# Fitting a nanobody to an HxlR family regulator

The target is a DNA-binding transcriptional regulator of the HxlR family from Crossiella, possibly just one domain of it.

Target sequence: MGNRIDWLGIYRTTRQLHTEWSTAVLAALYGGPLRYMVLRRTMQDGDLAQGKILHDSVLNKTLQILLSEGLIWRKDMTIGMQSIVCYGLTDTAVDLIDRLNTAVPRASERVAR

Starting nanobody: QVKLQESGGGLVQPGESLTLSCAVSVRKKTPILMGWYRQAPGKQREMVASIWTGGWTVYLDSVKGRFTVSRDNTKNTVKLQMNSLKPEDTAIYYCNADFFRNGRLYSYWGQGTQVTVSS

Predicted starting complex, target first:
């Protein structure tokens, strides 16, 4: 690994983060699992929305992609008579986000260069 | 192979406390969620508390403020501190652990430990 570049790993990583809504889901879930409606509201009110409208169909497709990629989990929980659907990050996603955060140039570093 | 071992149940009087503990035996994996469910005679099993690897928790409304769930990700243990116990808390308490694979959570359960609060 030191002198070799894992091109396949780089390819898979960059594909996983190809849209703002995928990154927006990960960002919203970074602090802990959320119910669907809270997730949607957090994404819509967040900086990554950039004024765009988040439709349920787009969010549902994005969630399915992230589930299939192993970056999020979904759990149906029953509390009393209520059913609650929650989404959260997998350990893989948390590790990915933490590693990318150390690799991304900070705003102060970009300006200085 | 995933094995869950509960301990800490017993018979107590109203207002007393108990601590339930559960150890999850598994190679090289940490459960995404751990928690406790309970089932009283003639009732459906209900979630009491759940805790995520990152520390997020959720509680059944009737136990909020009285029960505290915690986990040790290094030892794969989960504990339930049960304070101010009431007769309505009488039930078999089951440890639960959820593991993630390919977008799905797979649930594993302990054998249960009896908690009885005298009326």
């Amino acid at each position: 690994m030191g002198n070799r570049i894992d091109w396949l790993g780089i390819y898979r990583t960059t594909r996983q983060l190809h849209t703002e809504w995928s990154t927006a889901v990960l960002a919203a879930l970074y602090g802990g699992p959320l119910r669907y409606m809270v997730l949607r509201r957090t994404m819509q009110d967040g900086d990554l929305a950039q004024g765009k409208i988040l439709h349920d169909s787009v969010l549902n497709k994005t969630l399915q992609i992230l589930l299939s990629e192993g970056l999020i989990w979904r759990k149906d929980m029953t509390i009393g008579m209520q059913s609650i659907v929650c989404y959260g990050l997998t350990d893989t996603a948390v590790d990915l986000i933490d590693r990318l955060n150390t690799a991304v140039p900070r705003a102060s570093e970009r300006v200085a260069r | 192979q995933v094995k869950l071992q509960e301990s800490g149940g017993g018979l107590v009087q109203p207002g007393e406390s108990l601590t339930l503990s559960c150890a999850v035996s598994v190679r090289k994996k940490t459960p995404i969620l751990m928690g406790w469910y309970r089932q009283a005679p003639g009732k459906q099993r209900e979630m009491v508390a759940s805790i995520w690897t990152g520390g997020w928790t959720v509680y059944l409304d009737s136990v909020k403020g009285r029960f505290t769930v915690s986990r040790d990700n290094t030892k794969n243990t989960v504990k339930l501190q049960m304070n101010s116990l009431k007769p309505e808390d009488t039930a078999i308490y089951y440890c639960n652990a959820d593991f993630f694979r390919n977008g799905r959570l797979y649930s594993y359960w302990g054998q249960g430990t009896q908690v009885t609060v005298s009326s």

The site combines a strand surface, including Trp73, Lys75, Met77, Ile79, Ile84 and Cys86, with a loop running from Gly31 to Arg35. Numbering is sequential along each chain, with no antibody scheme. All structures and binding outcomes here are computed, and none has been tested by experiment.

Every substitution is in the binder, and each trial is compared with the working design, the best so far.

## The surface around target Trp73

Q: What does Trp52Phe + Leu105Phe do to the starting design?

A: Predicted affinity increases, and this becomes the working design. In CDR2, Trp52 lay against target Gly32 and Pro33. As the pose shifts, the smaller Phe52 reaches Pro33, Trp73, Met77 and Cys86, a nonpolar patch suited to its ring. Phe105 in CDR3 keeps leucine's partners, target Trp73 and Lys75. Either substitution could be responsible.

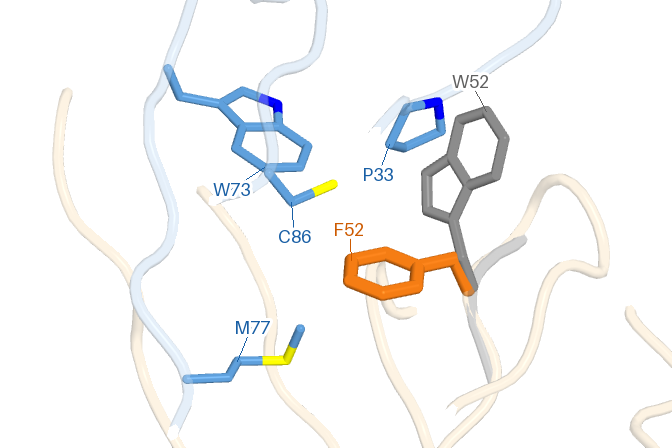
Trp52Phe by target Pro33, Trp73, Met77 and Cys86, with the old binder overlaid on the new pose; close-ups show old side chains gray, new ones orange and target residues blue. These views use one predicted model apiece and draw its polar contacts as dashes; the description keeps to bonds found in a majority of the models.

Q: How does Lys29Thr + Ile32Met + Asp98Asn fare?

A: Predicted affinity decreases sharply, and no reliable binding pose emerges. In CDR1, Lys29 had no steady contact, while Ile32 rested on target Trp73. Neutral asparagine cannot replace the salt bridge from CDR3's Asp98 to target Lys75, a plausible cause.

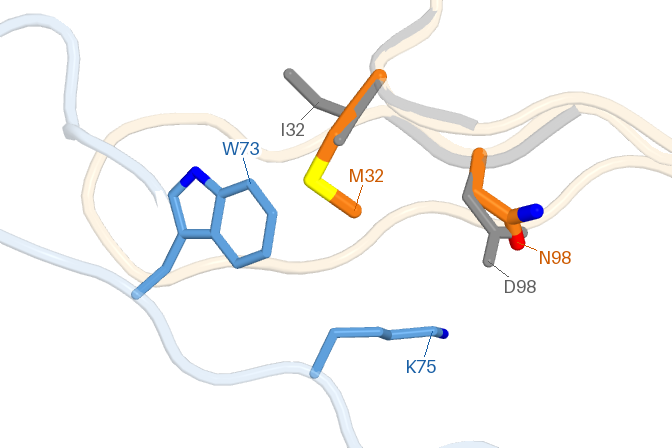
Ile32Met + Asp98Asn overlaid on the earlier pose, by target Trp73 and Lys75.

Q: What about Gly54Lys + Phe105Tyr?

A: The variant comes out behind in the prediction. Lys54 presses against target Gly31 and Gly32, where glycine only grazed Pro33. Tyr105 adds hydrogen bonds to the backbone of target Arg74 and Lys75. These added contacts leave the loss unexplained.

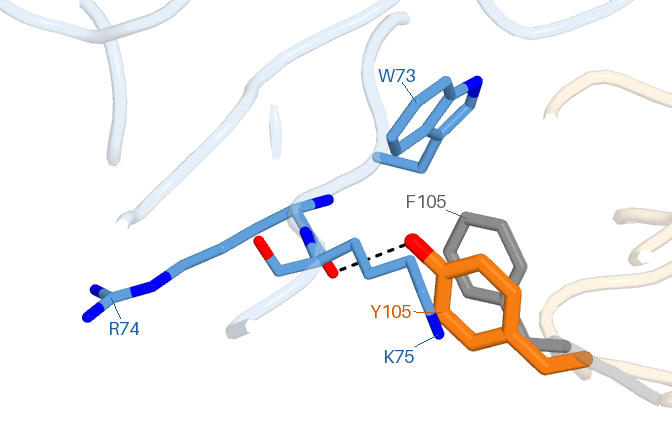
Phe105Tyr beside target Trp73, Arg74 and Lys75.

Q: Where does Lys29Ala + Phe100Pro land?

A: It is expected to be a weaker binder. Position 29 still makes no steady contact. In CDR3, Phe100 spanned target Trp73 and Thr90, but proline reaches only Trp73. The lost ring surface or a stiffer backbone may be the cost.

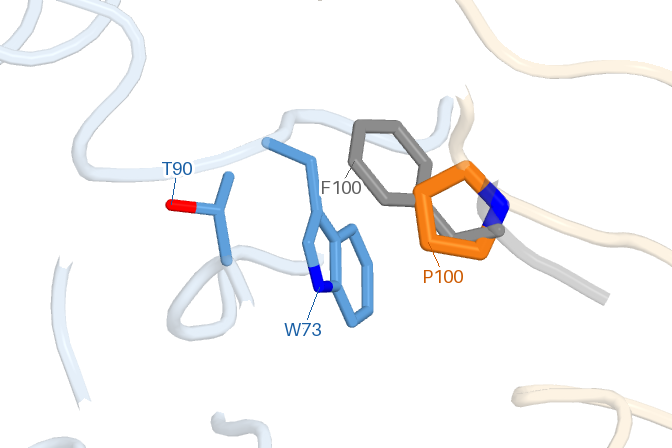
Phe100Pro beside target Trp73 and Thr90.

Q: What follows from Val58Ile + Phe105Ser?

A: Predicted affinity is much lower. Little Ser105 loses steady contact with target Trp73 and Lys75. In CDR2, Val58 sat against target Ile79, whereas isoleucine only skims it and Met77. The pose also shifts, separating binder Phe52 from target Cys86.

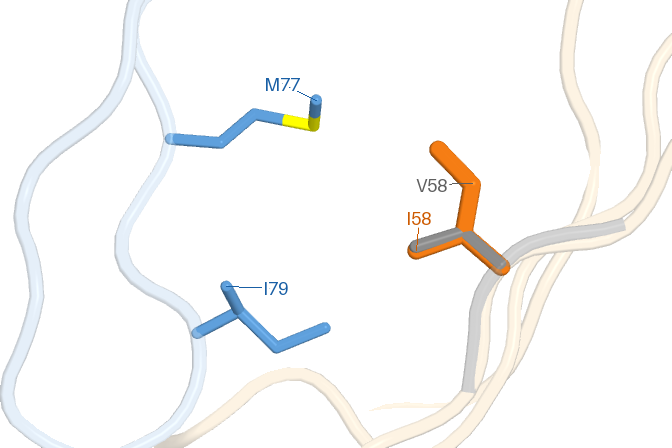
Val58Ile by target Met77 and Ile79, with the old binder overlaid on the new pose.

Q: How does Phe52Lys + Phe100Leu compare?

A: It is far inferior by the score, with no trustworthy pose. Both rings contacted target Trp73. Putting a charge into Phe52's nonpolar surroundings is probably costly.

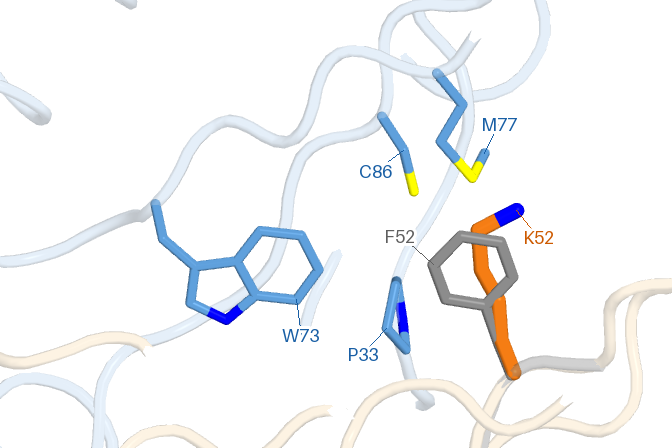
Phe52Lys overlaid on the earlier pose, by target Pro33, Trp73, Met77 and Cys86.

Q: And Leu33Met + Phe100Leu + Phe105Tyr?

A: Predicted affinity decreases. CDR1's position 33 still only brushes target Lys75 and Met77, Leu100 retains Trp73 and Thr90, and Tyr105 again forms its backbone hydrogen bonds. The contacts reveal no clear cause.

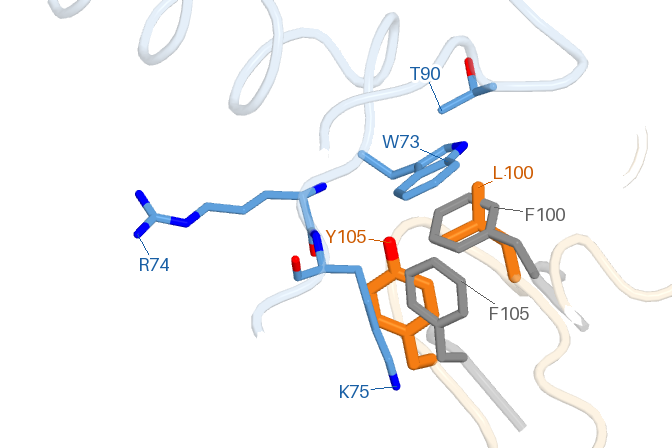
Phe105Tyr and Phe100Leu beside target Trp73, Arg74, Lys75 and Thr90.

## The Arg35 loop and the neighboring strands

Q: What does Thr53Asp + Trp56Glu + Phe100Tyr bring?

A: It is expected to be a stronger binder and becomes the working design. In CDR2, Trp56 leaned on target Arg35 and Cys86; Glu56 instead forms a salt bridge with Arg35, which also gains a hydrogen bond to binder Thr57's backbone. Binder Leu33 settles against target Lys75 and Met77. Asp53 makes a faint new contact with target Pro33, and Tyr100 keeps phenylalanine's partners. Charge pairing is a likely contributor, though it is not tested alone.

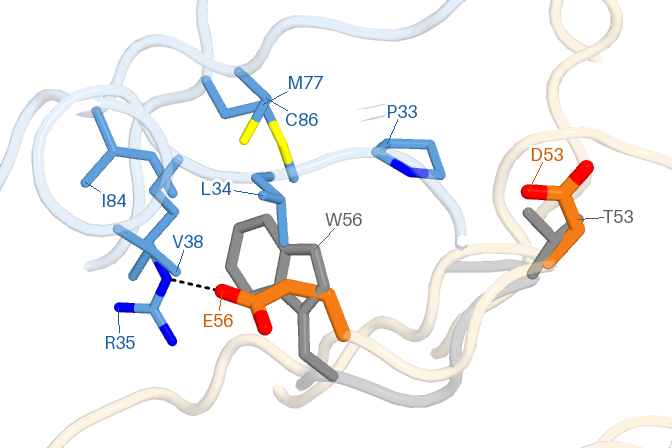
Trp56Glu and Thr53Asp near target Pro33, Leu34, Arg35 and Val38.

Q: What happens with Gly54Ser + Phe105Tyr?

A: The pair comes out far behind in the prediction. Glycine lightly touched target Gly31, Gly32 and Pro33; serine grazes only Pro33. Tyr105 keeps Trp73 and Lys75 without hydrogen bonding. Binder Thr57 loses its bond to target Arg35, Phe52 leaves Trp73 and Leu33 leaves Met77, suggesting a disturbed fit.

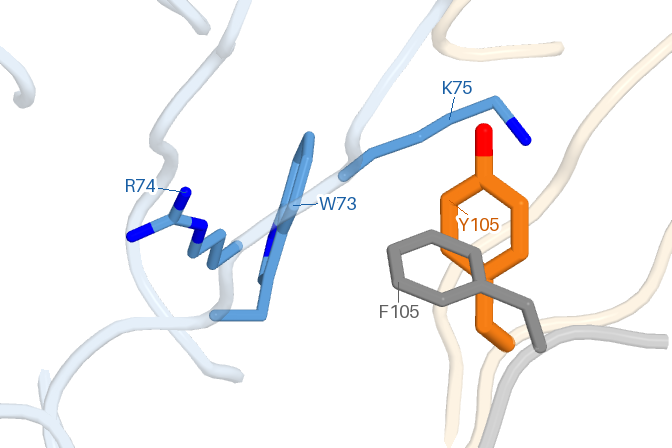
Phe105Tyr next to target Trp73, Arg74 and Lys75.

Q: How about Glu56Asn + Phe105Pro?

A: Predicted affinity is lower. Asn56 gives up the salt bridge to target Arg35 and just brushes Val38, while Pro105 still meets Trp73 and Lys75. Binder Thr57's hydrogen bond disappears, and Phe52 loses target Trp73 and Met77. These losses seem to outweigh Tyr100's new hydrogen bond to the backbone of target Asp91.

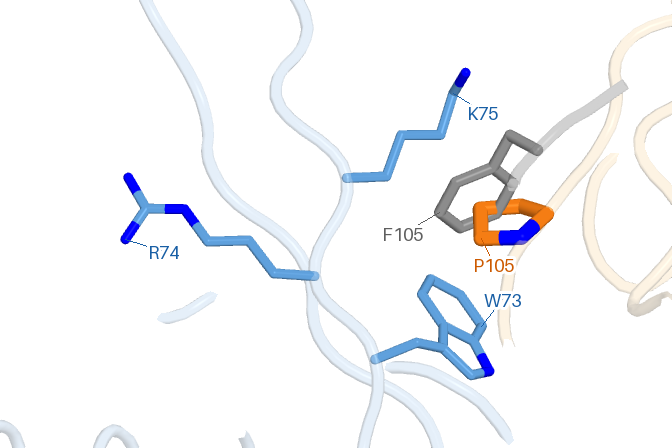
Phe105Pro beside target Trp73, Arg74 and Lys75.

Q: What is the effect of Asp98Glu + Tyr100Phe + Ser107Asp?

A: Predicted affinity is about the same, so the working design stays. Glu98 preserves the salt bridge to target Lys75, Phe100 keeps Trp73 and Thr90, and CDR3's position 107 still has no steady partner. Binder Asp61 gains a hydrogen bond to target Gln82. Either acid and either ring appear acceptable.

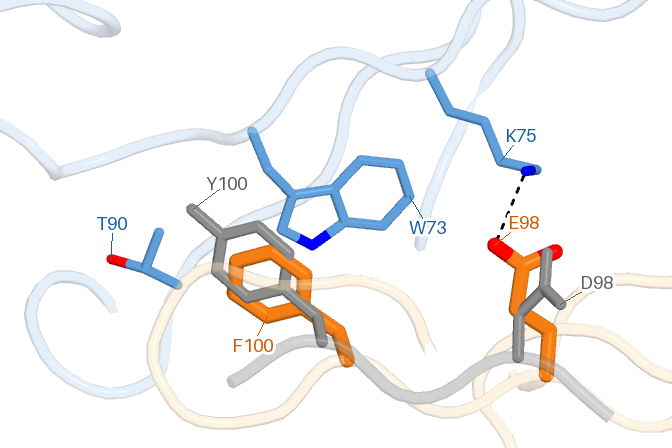
Tyr100Phe and Asp98Glu by target Trp73, Lys75 and Thr90.

Q: Where does Ile32Glu + Phe105Ile stand?

A: It is expected to be a much weaker binder, and its placement is unreliable. Both original residues lay against target Trp73, whose broad ring probably favors them over an acid and a smaller, branched chain.

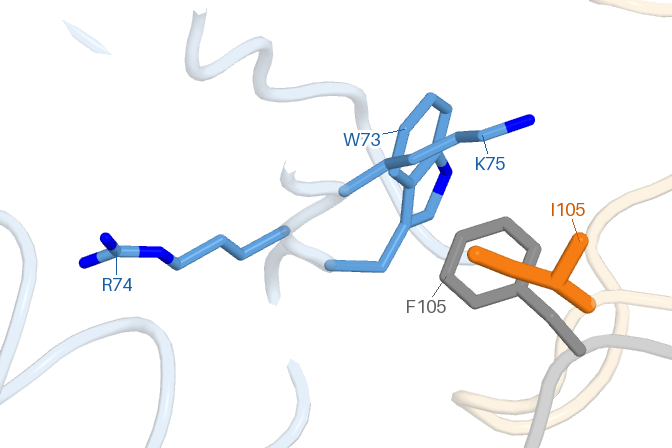
Phe105Ile with target Trp73, Arg74 and Lys75.

Q: What comes of Gly54Asn + Tyr100Lys?

A: Predicted affinity decreases steeply. Asn54 sits closer against the target loop than glycine did, hydrogen bonding to Pro33's backbone. However, Lys100 loses target Thr90, binder Leu33 loses Met77, and Glu56's salt bridge to Arg35 breaks. The new bond apparently cannot compensate.

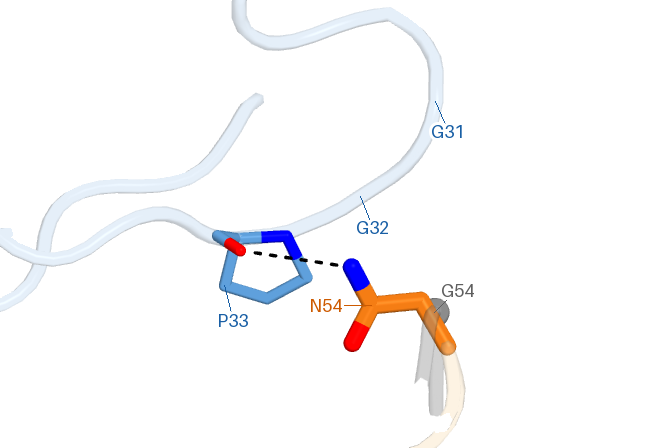
Gly54Asn beside target Gly31, Gly32 and Pro33.

Q: How does Phe52Arg + Gly54Tyr do?

A: It is far inferior by the score and yields no dependable pose. Arginine brings charge to the patch around target Met77 and Cys86, while tyrosine may crowd the loop that glycine grazed.

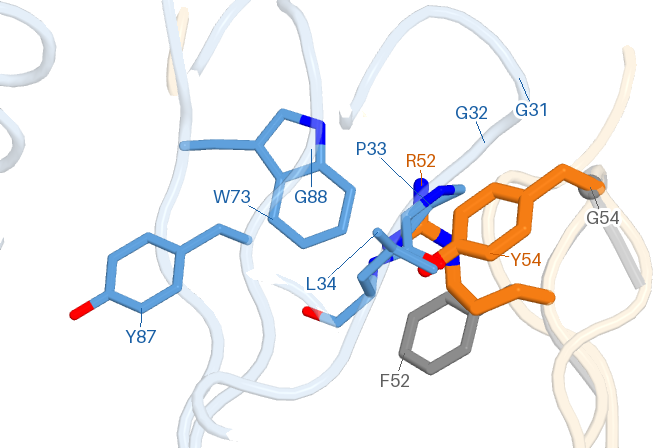
Phe52Arg + Gly54Tyr overlaid on the earlier pose, near target Gly31, Gly32, Pro33 and Trp73.

Q: What about Asp98Ser + Tyr100Arg + Phe105Leu?

A: Predicted affinity is far lower, with the pose left uncertain. CDR3 gives up both its acid for target Lys75 and its two rings against Trp73. Leu105 was present in the starting design, so the other two substitutions are likelier causes.

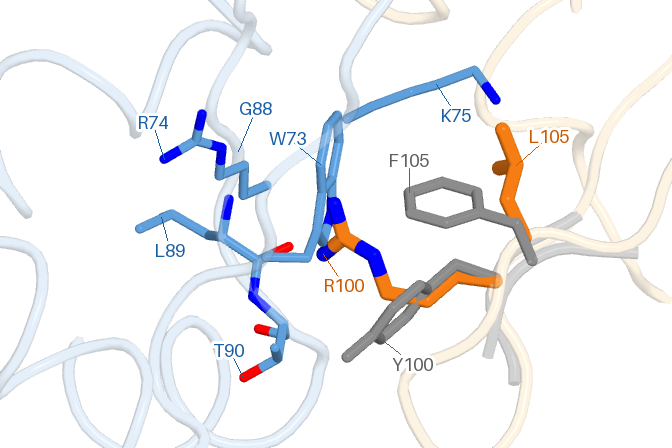
Phe105Leu and Tyr100Arg overlaid on the earlier pose, near target Trp73, Lys75 and Thr90.

## The patch around target Met77 and Ile84

Q: What does Phe52Met + Val58Asn + Phe105Tyr do?

A: It comes out well behind in the prediction. Met52 keeps target Pro33 and Cys86 but loses Trp73 and Met77. Valine touched target Ile79 and Ile84, whereas polar Asn58 meets only Ile84. Tyr105 and Glu56 gain hydrogen bonds to the target backbone, but binder Thr57 loses its bond. Thinner nonpolar packing may explain the drop.

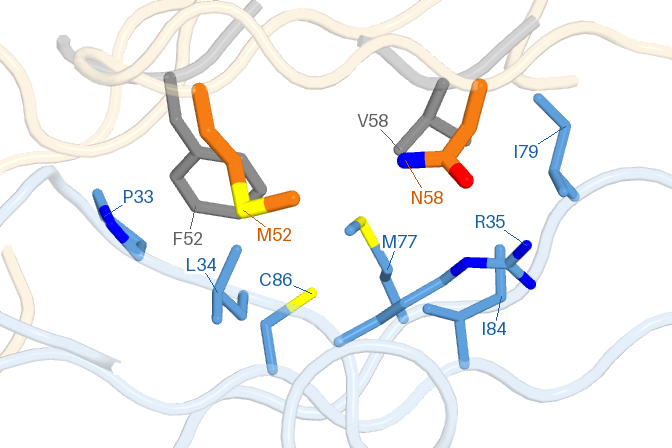
Phe52Met and Val58Asn by target Pro33, Met77, Ile79, Ile84 and Cys86.

Q: How does Leu33Tyr + Phe105Asp turn out?

A: Predicted affinity decreases greatly, and no credible pose results. Tyrosine may be too bulky where leucine met target Lys75 and Met77, and aspartate offers little surface to Trp73.

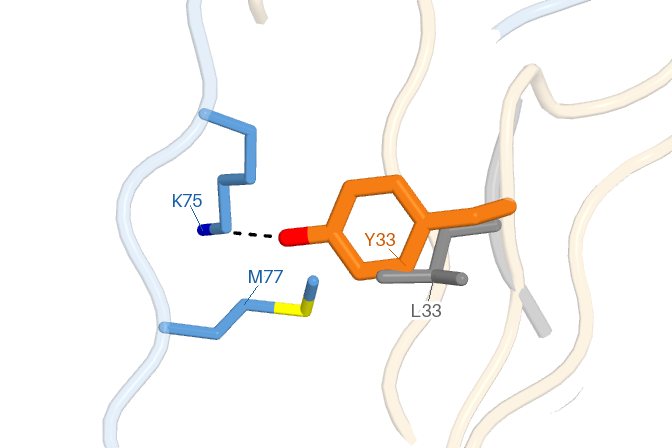
Leu33Tyr beside target Lys75 and Met77.

Q: What happens with Val58Ala + Phe105Ala?

A: The variant is expected to be a far weaker binder, again without a reliable pose. Alanine is probably too short to replace valine against target Ile79 and Ile84, or phenylalanine against Trp73 and Lys75.

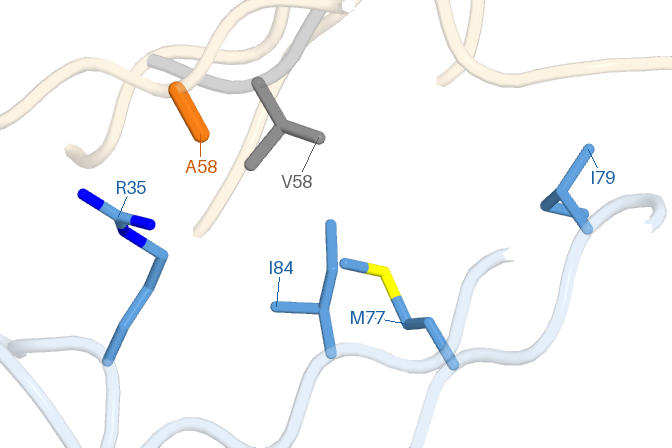
Val58Ala near target Met77, Ile79 and Ile84.

Q: How does Val58Leu + Tyr59Glu compare?

A: It is superior by the score and becomes the working design. Leu58 keeps target Ile84 and trades Ile79 for Met77, which binder Leu33 releases. Position 59 in CDR2 only skims target Ile79, before and after. Leucine's longer reach may suit this nonpolar patch, though the glutamate could also contribute.

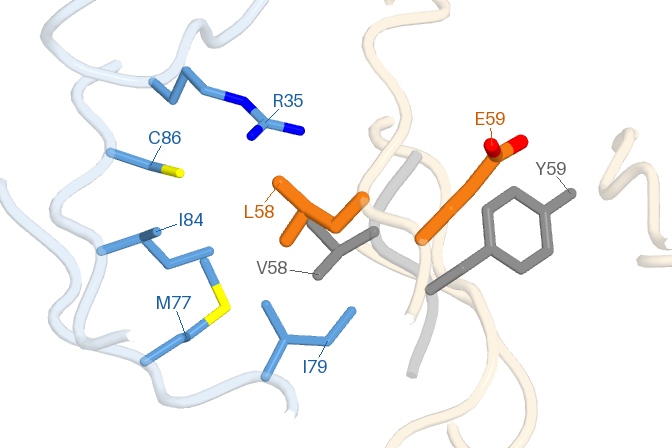
Val58Leu + Tyr59Glu near target Arg35, Met77, Ile79 and Ile84.

## What this target wants

The best design carries Trp52Phe + Thr53Asp + Trp56Glu + Val58Leu + Tyr59Glu + Phe100Tyr + Leu105Phe. Its interface is modelled with confidence, and its predicted affinity is far higher than at the start.

Final nanobody: QVKLQESGGGLVQPGESLTLSCAVSVRKKTPILMGWYRQAPGKQREMVASIFDGGETLELDSVKGRFTVSRDNTKNTVKLQMNSLKPEDTAIYYCNADFYRNGRFYSYWGQGTQVTVSS

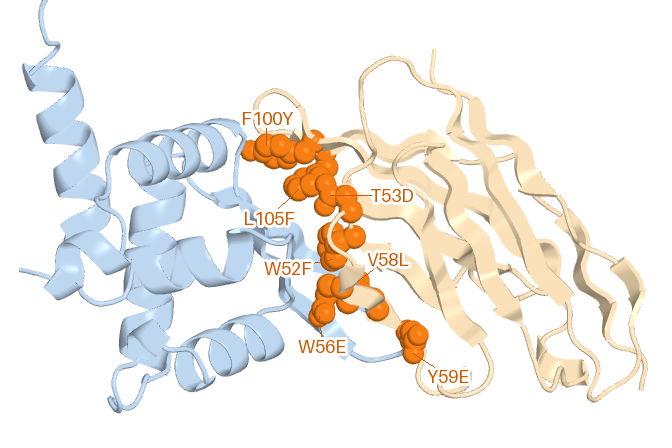
The final complex, with the target pale blue, the binder pale orange and side chains that differ from the start as orange spheres.

The predictions favor nonpolar packing flanked by charge pairs. Target Trp73 is covered by binder Ile32, tyrosine or phenylalanine at 100, and Phe105. Binder Phe52 fits against target Pro33, Met77 and Cys86, and Leu58 against Met77 and Ile84, while framework Met47 and Leu60 cover Ile79. An acid at binder position 98 pairs with target Lys75, and Glu56 pairs with Arg35, supported by Thr57's backbone.

Since substitutions were always combined, the cautions are inferences. The predictions disfavor positive charge at binder positions 52 and 100, neutralizing 56 or 98, replacing Gly54, and small or polar residues at 58 and 105. Even Tyr105, which can add hydrogen bonds, appears only in variants predicted to bind more weakly than those keeping phenylalanine.